Antibody variants against an acidic face of a carrier protein

The surface this antibody Fv covers is a run of loops and helices crowded with aspartates and glutamates, with a few hydrophobic side chains among them. It belongs to a carrier domain-containing protein from Actinomycetota.

Target sequence: MTSEAATPTALSIDEDTVLAQIAATLRELPDAGLEDAEISRETLFHDDLELESIDLVTLAGLLREQYGERVNLALFIADLELDEIIALTVGQLADYVTASLRATEES

Starting Fv: VH: EVQLVQSGAEVKKPGSSVKVSCKASGGTFRHYVISWVRQAPGQGLEWMGGIRLARGRTNYAQKFQGRVTITADESTSTAYMELSSLRSEDTAVYYCARRRKAPAEPPSWGQGTLVTVSS VL: NFMLTQPHSVSESPGKTVTISCTRSSGSFRRYSLYWYQQRPGSAPTTVIYRANNRPSGVPDRFSGSIDSSSNSASLTISGLKTEDEADYYCQSSDPFLSLEVFGGGTKLTVL

This is the structural model for those sequences.
Amino acid sequence: MTSEAATPTALSIDEDTVLAQIAATLRELPDAGLEDAEISRETLFHDDLELESIDLVTLAGLLREQYGERVNLALFIADLELDEIIALTVGQLADYVTASLRATEES
Amino acid sequence: EVQLVQSGAEVKKPGSSVKVSCKASGGTFRHYVISWVRQAPGQGLEWMGGIRLARGRTNYAQKFQGRVTITADESTSTAYMELSSLRSEDTAVYYCARRRKAPAEPPSWGQGTLVTVSS
Amino acid sequence: NFMLTQPHSVSESPGKTVTISCTRSSGSFRRYSLYWYQQRPGSAPTTVIYRANNRPSGVPDRFSGSIDSSSNSASLTISGLKTEDEADYYCQSSDPFLSLEVFGGGTKLTVL
């Protein structure tokens, strides 16, 4: 096993990289009007991006395509109260995705 | 430079309709939300409804539900508010205001359109 | 639905500081959906604060906004008052769940 020799070229899972990937995905949502959106950790899905249910479904599908089945937006939301869903930030999603990817790397 | 230019003043009879336009310049039209707000003489600001331009989704204040219709035409960068079944109480200045989703921008306001409803 | 309550009028002397309150009847203020507008007689409103505490370009830094979550109230603070600040001031908030926007009743600021 050459894990030490592969470390310099291995991709690390970090929140900033995941945030950038999620931001790029959001800008490409069909008919959402977000092509020029500035997106940060504090950006709110509901109030800032004004996403509708169809946008969330599309986003969930794109995230599953990009990260695999270990990322499940429906499960992430299932544990949130209504107030938490309305106040959801892009940074919170990025943290969930990052944590999910880290949890499965031991397998 | 962002500007919202509204159509001119109108005098209407009770029971008729009025359609006010709001032409936006600057920015990409579909990235904005247009709100319609009125102000009766000597009174405060009252939200009537708005349109999210990306998909044309409208929301109306309960008080105006059924009488107000908000539309938009992306090809002319113009939003419209139509108020039907006019009454003397509808005499007001009607404003459009525009805000951006992301990045956030301070809302900008049109100059207002006086609608007078008199018998 | 919710309501926003403002004092009908406030007054203060030039050079002093005034605070205009805006109390929300239900649900919490959210900083990204809280706006303050200034309206002089015969003119359209202009934005003096957006997203609770941001100033548009050209608005002096003596204008500031804040939220007190414990009392569910927002405040517009104007320091170093000038006679040109005499106007009506409106707060606006929304309920993102209901896609509803609400204005306060307005506050007439008199600079004596």

Numbering is sequential along each chain. Binder residues are marked VH or VL, and unmarked residues are the target's. All structures and binding changes here are computational predictions, not observations. The starting Fv is our first lead.

The first mutant has R to Y at position 30 of VH and, per the model, probably recognizes the target less well. This CDR-H1 arginine forms a salt bridge with E35. The tyrosine version cannot be placed reliably, so we cannot tell from it whether lost charge or added bulk is responsible.

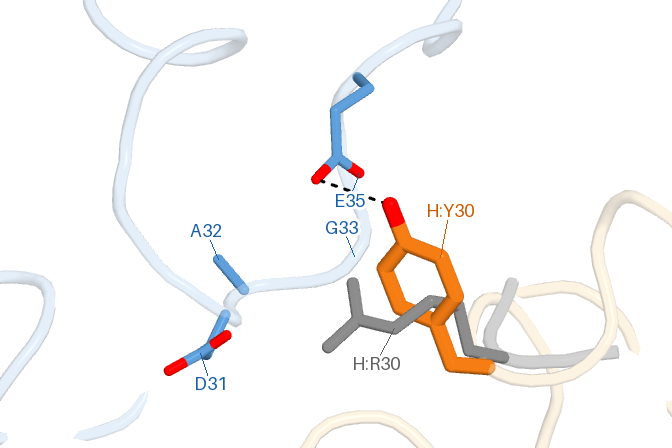
R to Y at VH 30 near D31, G33 and E35, with the old side chain gray, the new one orange and target residues blue. Each close-up shows one of several predicted models, with close polar atoms joined by dashes; the text counts only contacts that most of the models share.

With S to G at position 94 of VL, predicted binding is roughly preserved. Neither residue at this CDR-L3 position holds a steady contact with the target, and the serine stays.

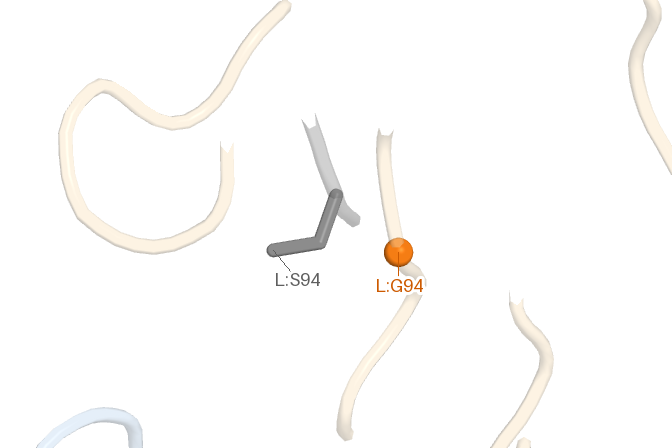
S to G at VL 94, with no target residue close enough to draw.

The next mutant combines V to L at position 33 of VH with R to W at 31 and Y to G at 32 of VL; predicted affinity falls. In the current lead, VH V33 grazes E50, VL R31 has no steady partner and VL Y32 rests against L44. The mutant's placement is uncertain, and no single edit can be blamed.

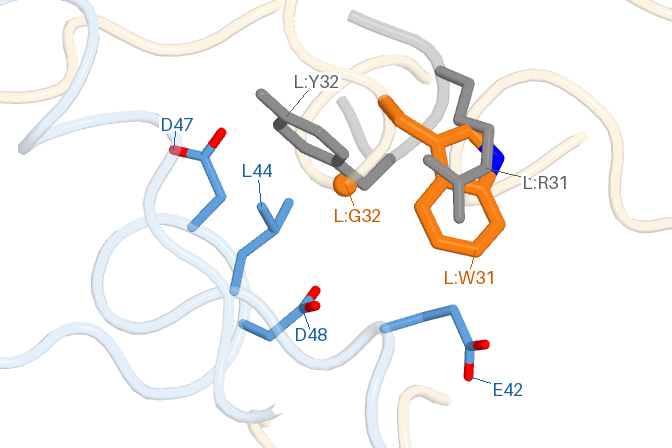
R to W at VL 31 and Y to G at VL 32, near E42, L44, D47 and D48.

Carrying K to W at position 101 of VH, the binder is predicted to hold the target far more weakly. The CDR-H3 lysine only brushes D48, and the mutant has no dependable pose. A large neutral ring may fit poorly beside this acidic stretch.

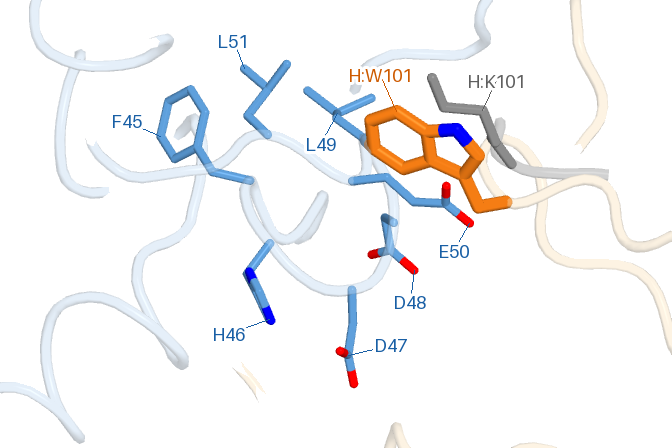
K to W at VH 101, beside target residues F45 through L51.

If we introduce Y to R at position 32 of VL, we can expect tighter binding. The CDR-L1 arginine keeps the tyrosine's contact with L44, lies along D47 and D48, forms a salt bridge with D48 and hydrogen-bonds to the E42 backbone. Its long stem and charged tip seem to suit this mixed patch. This mutant becomes the current lead.

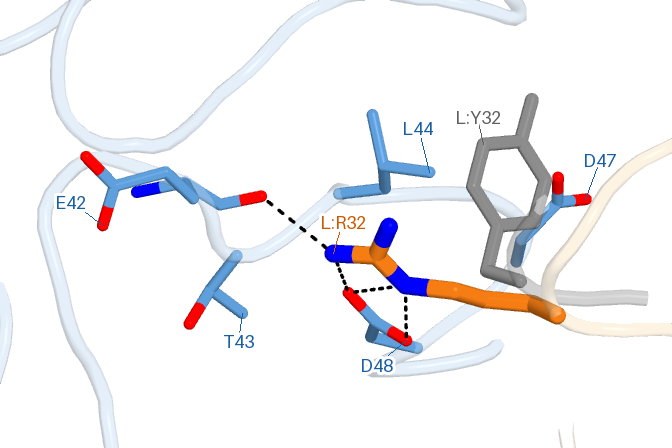
Y to R at VL 32, with E42, L44, D47 and D48.

The mutant with R to S at position 30 of VH is modelled to bind about as tightly as the current lead, which stays. Salt bridges to D31 and E35 give way to a glancing contact with G33, while VH A54 settles against A32. Those bridges look dispensable, suggesting that the earlier penalty here comes from the tyrosine itself.

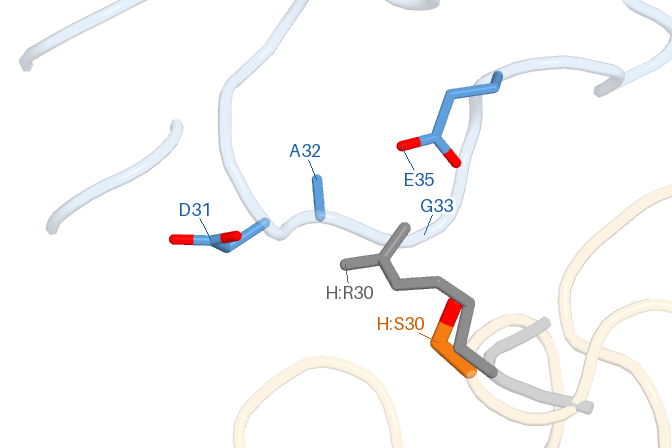
R to S at VH 30, with D31, A32, G33 and E35.

Per the model, R to L at position 52 of VH probably impairs recognition. Leucine at this CDR-H2 site touches E50 but cannot replace the arginine's salt bridge to it, and VH R55 loses its bonds to P30 and E52. Contact without charge appears insufficient.

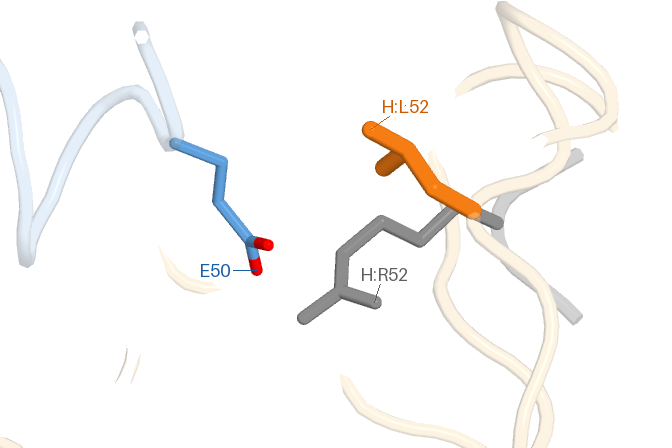
R to L at VH 52, beside E50.

Predicted binding improves with P to R at position 103 of VH. Proline simply leans on E38, whereas arginine pairs with that carboxylate and hydrogen-bonds to the D36 backbone. Next door, VH A102 gains contact with A37 and main-chain hydrogen bonds with E38 and D48, so CDR-H3 seems better seated. The edit is carried forward.

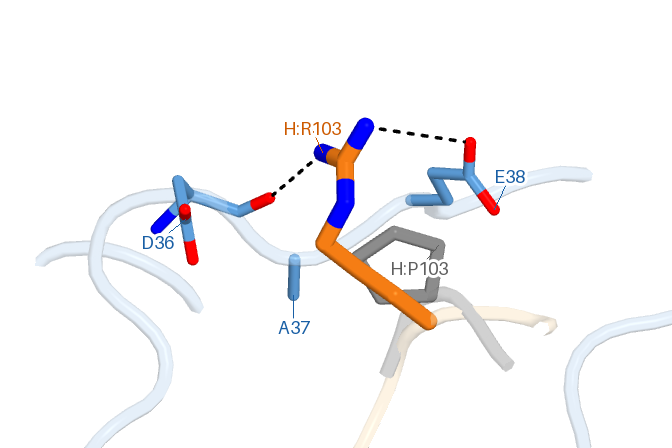
P to R at VH 103, with D36, A37 and E38.

Next is A to T at position 102 of VH; computed affinity drops. Threonine loses those main-chain bonds and only skims L34, A37 and D48, while VH R103 shifts toward D47 and E50. The branched side chain probably prevents the backbone from approaching closely.

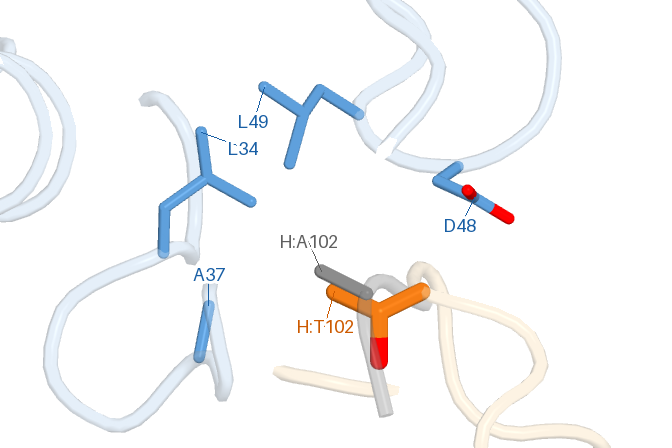
A to T at VH 102, among L34, A37, D48 and L49.

With R to Y at position 32 of VL, restoring the starting residue, the modelled interaction is weaker than the current lead's. Tyrosine reaches T43, D48 and the E38 backbone, but the D48 salt bridge is gone. The pose shifts and CDR-H1 loses its bonds to E35 and D36, again arguing for arginine here.

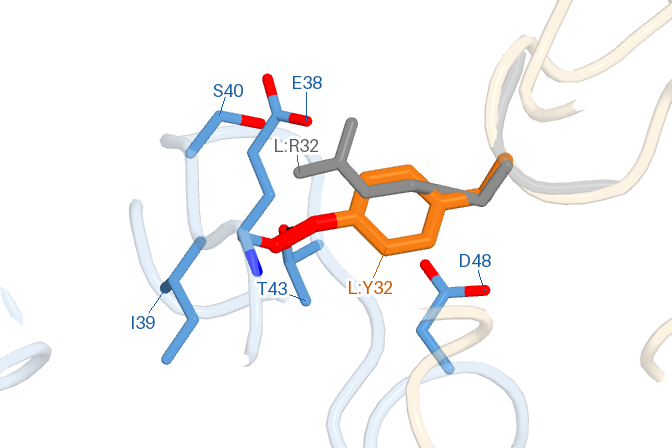
R to Y at VL 32 near E38, T43 and D48, with the old binder laid onto the new pose.

If we change K to N at position 101 of VH, the prediction is looser binding. Both residues contact E50, but asparagine hydrogen-bonds to the backbone of D47 in place of A32. Taken with the tryptophan result, this suggests a need for a slender, positive side chain.

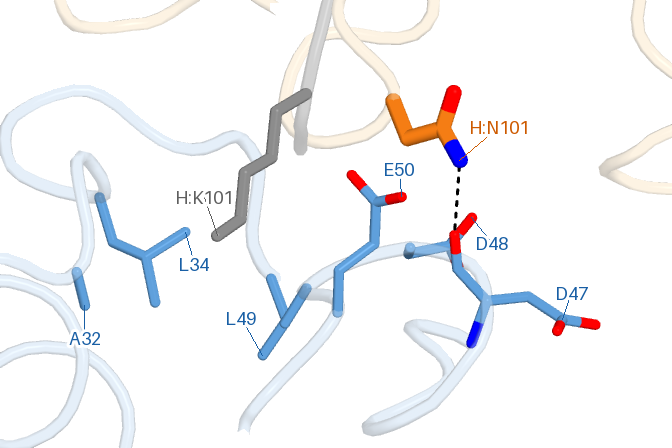
K to N at VH 101, with A32, L34, D47, D48 and E50.

A mutant with R to A at position 52 and R to L at 103 of VH, plus R to N at 51 of VL, is predicted to bind far less tightly. Salt bridges to E50, E38 and D48, respectively, disappear, although the leucine still touches E38. Lost charge is the likely cause, but each edit's share is unknown.

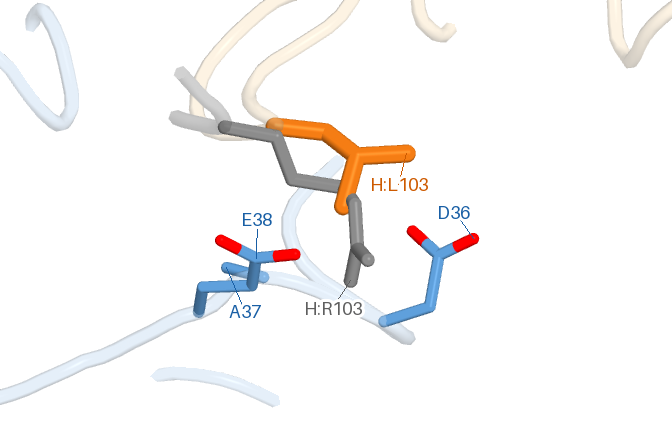
R to L at VH 103, with D36, A37 and E38.

Per the model, R to Y at position 55 and R to W at 57 of VH, with F to L at 97 of VL, probably impair recognition severely. The CDR-H2 salt bridges to E52 and D55 vanish and the pose moves. VH Y55 lies over E50 through E52, VH W57 hardly reaches H46, and VL L97 meets I86 and A87. This packing apparently cannot compensate.

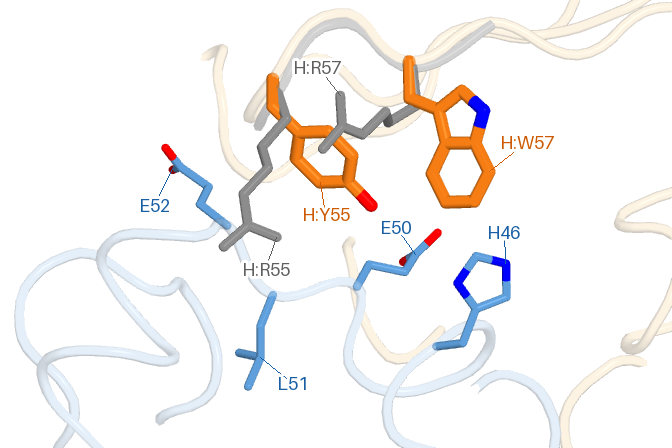
R to Y at VH 55 and R to W at VH 57 near H46, E50 and E52, with the old binder laid onto the new pose.

Under A to G at position 102 of VH, with P to S at 96 and F to S at 97 of VL, predicted binding is improved. Glycine keeps the main-chain bonds to E38 and D48. Both old VL residues only brush H46; VL S97 still does, but VL S96 makes a backbone hydrogen bond to it, and VL L98 settles against H46 and E50. Smaller residues may let the loops fit more closely, though no edit is isolated. All three enter the current lead.

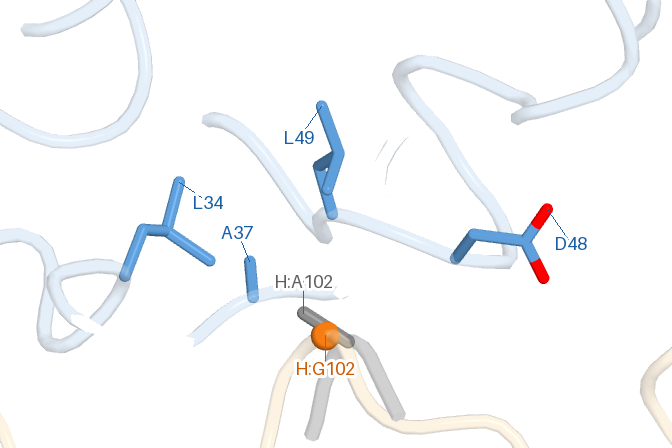
A to G at VH 102, among L34, A37, D48 and L49.

Another mutant has H to D at position 31 and R to F at 55 of VH, with R to G at 30 of VL; computed affinity falls sharply. In the current lead, VH H31 hydrogen-bonds to E35 and D36, VH R55 pairs with E52 and D55, and VL R30 pairs with D47. Poorer charge matching is plausible, but there is no trustworthy pose to inspect.

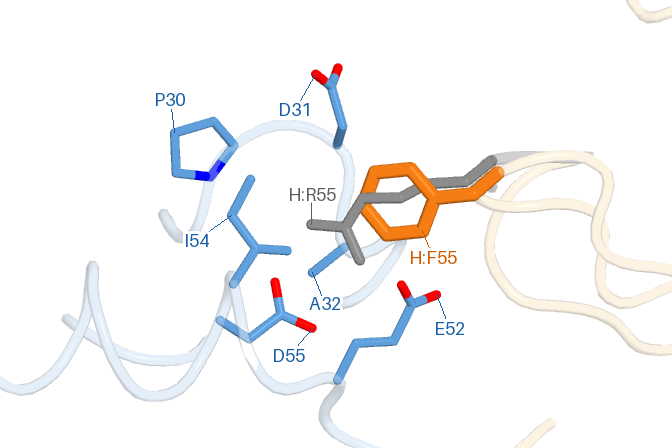
R to F at VH 55 near P30, D31, E52 and D55, with the mutant laid onto the earlier design's pose.

Carrying R to Q at position 55 of VH, the binder makes a weaker predicted interaction. Glutamine stays against E52 but gives up the salt bridges to E52 and D55 and the hydrogen bond to the P30 backbone. Polarity alone seems a poor substitute for arginine's charge and reach.

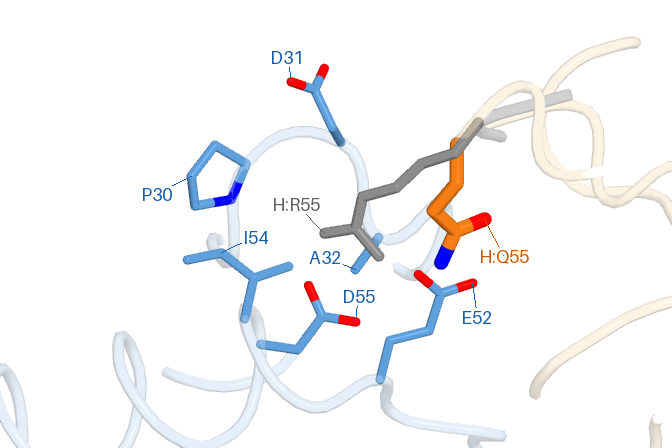
R to Q at VH 55, with P30, D31, E52 and D55.

If we introduce H to K at position 31, R to Y at 99 and R to S at 103, all in VH, we should expect much looser binding. Lysine trades the histidine's hydrogen bonds for a salt bridge to D36, which serine also hydrogen-bonds. The arginines' bridges to E50 and E38 are lost, which probably outweighs that, although the effects cannot be separated.

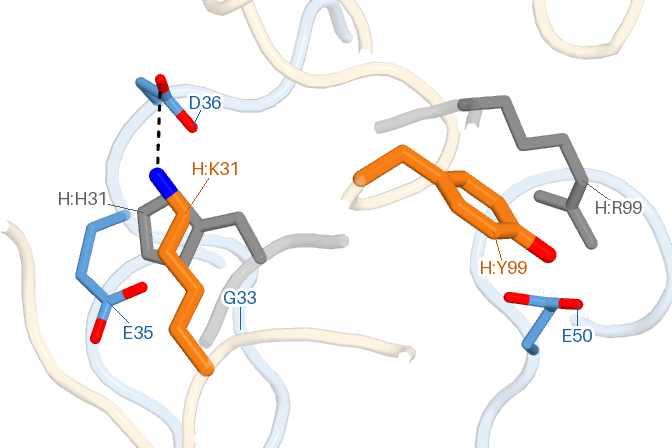
H to K at VH 31 and R to Y at VH 99, with G33, E35, D36 and E50.

The mutant with R to Y at position 30 of VL is predicted to bind far less tightly than the current lead. Tyrosine still lies against D47 but cannot form the salt bridge, and VL L98 slips from E50 to D47. The charge pair appears to be an important anchor.

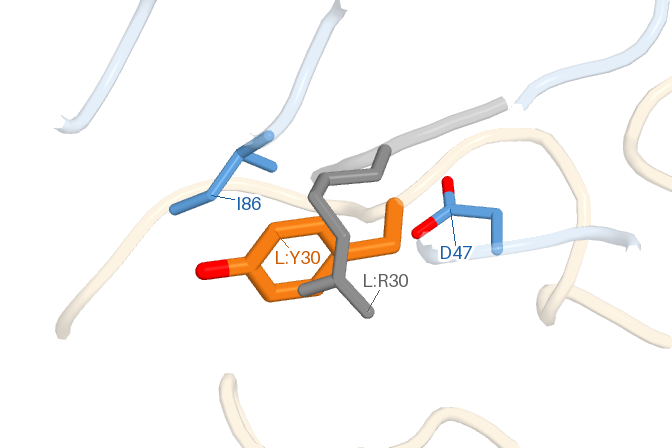
R to Y at VL 30, with D47 and I86.

The best design of the series carries A to G at 102 and P to R at 103 in VH, with Y to R at 32, P to S at 96 and F to S at 97 in VL. It is predicted to bind far better than the start, with a confidently modelled interface.

Final Fv: VH: EVQLVQSGAEVKKPGSSVKVSCKASGGTFRHYVISWVRQAPGQGLEWMGGIRLARGRTNYAQKFQGRVTITADESTSTAYMELSSLRSEDTAVYYCARRRKGRAEPPSWGQGTLVTVSS VL: NFMLTQPHSVSESPGKTVTISCTRSSGSFRRRSLYWYQQRPGSAPTTVIYRANNRPSGVPDRFSGSIDSSSNSASLTISGLKTEDEADYYCQSSDSSLSLEVFGGGTKLTVL

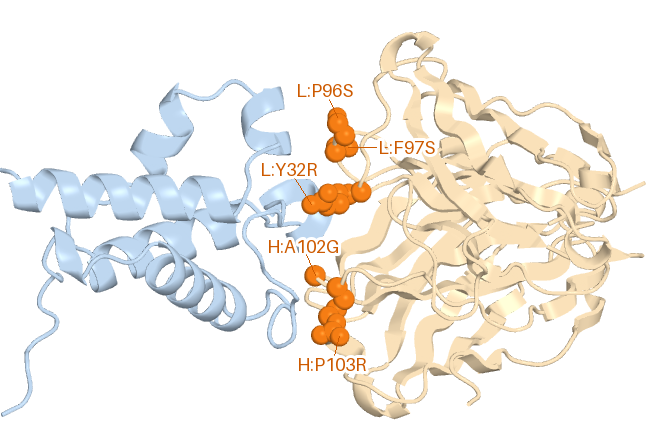
The final complex, with the target pale blue, the binder pale orange and side chains that differ from the start as orange spheres.

The predictions favor long, positive side chains that reach particular carboxylates: arginine at VL 30 for D47, VL 32 for D48, VH 52 for E50, VH 55 for E52 and D55, and VH 103 for E38. They also favor lysine at VH 101. VH R57, VH R99 and VL R51 form further salt bridges, but are edited only in combinations. Not every charge matters equally, since VH 30 tolerates serine.

Around those anchors, the model prefers glycine or alanine at VH 102, where the backbone bonds to E38 and D48, and accepts serines at VL 96 and 97 near H46. It disfavors threonine at VH 102, tyrosine at VH 30 and neutral replacements for the anchoring residues, even when they still touch the target.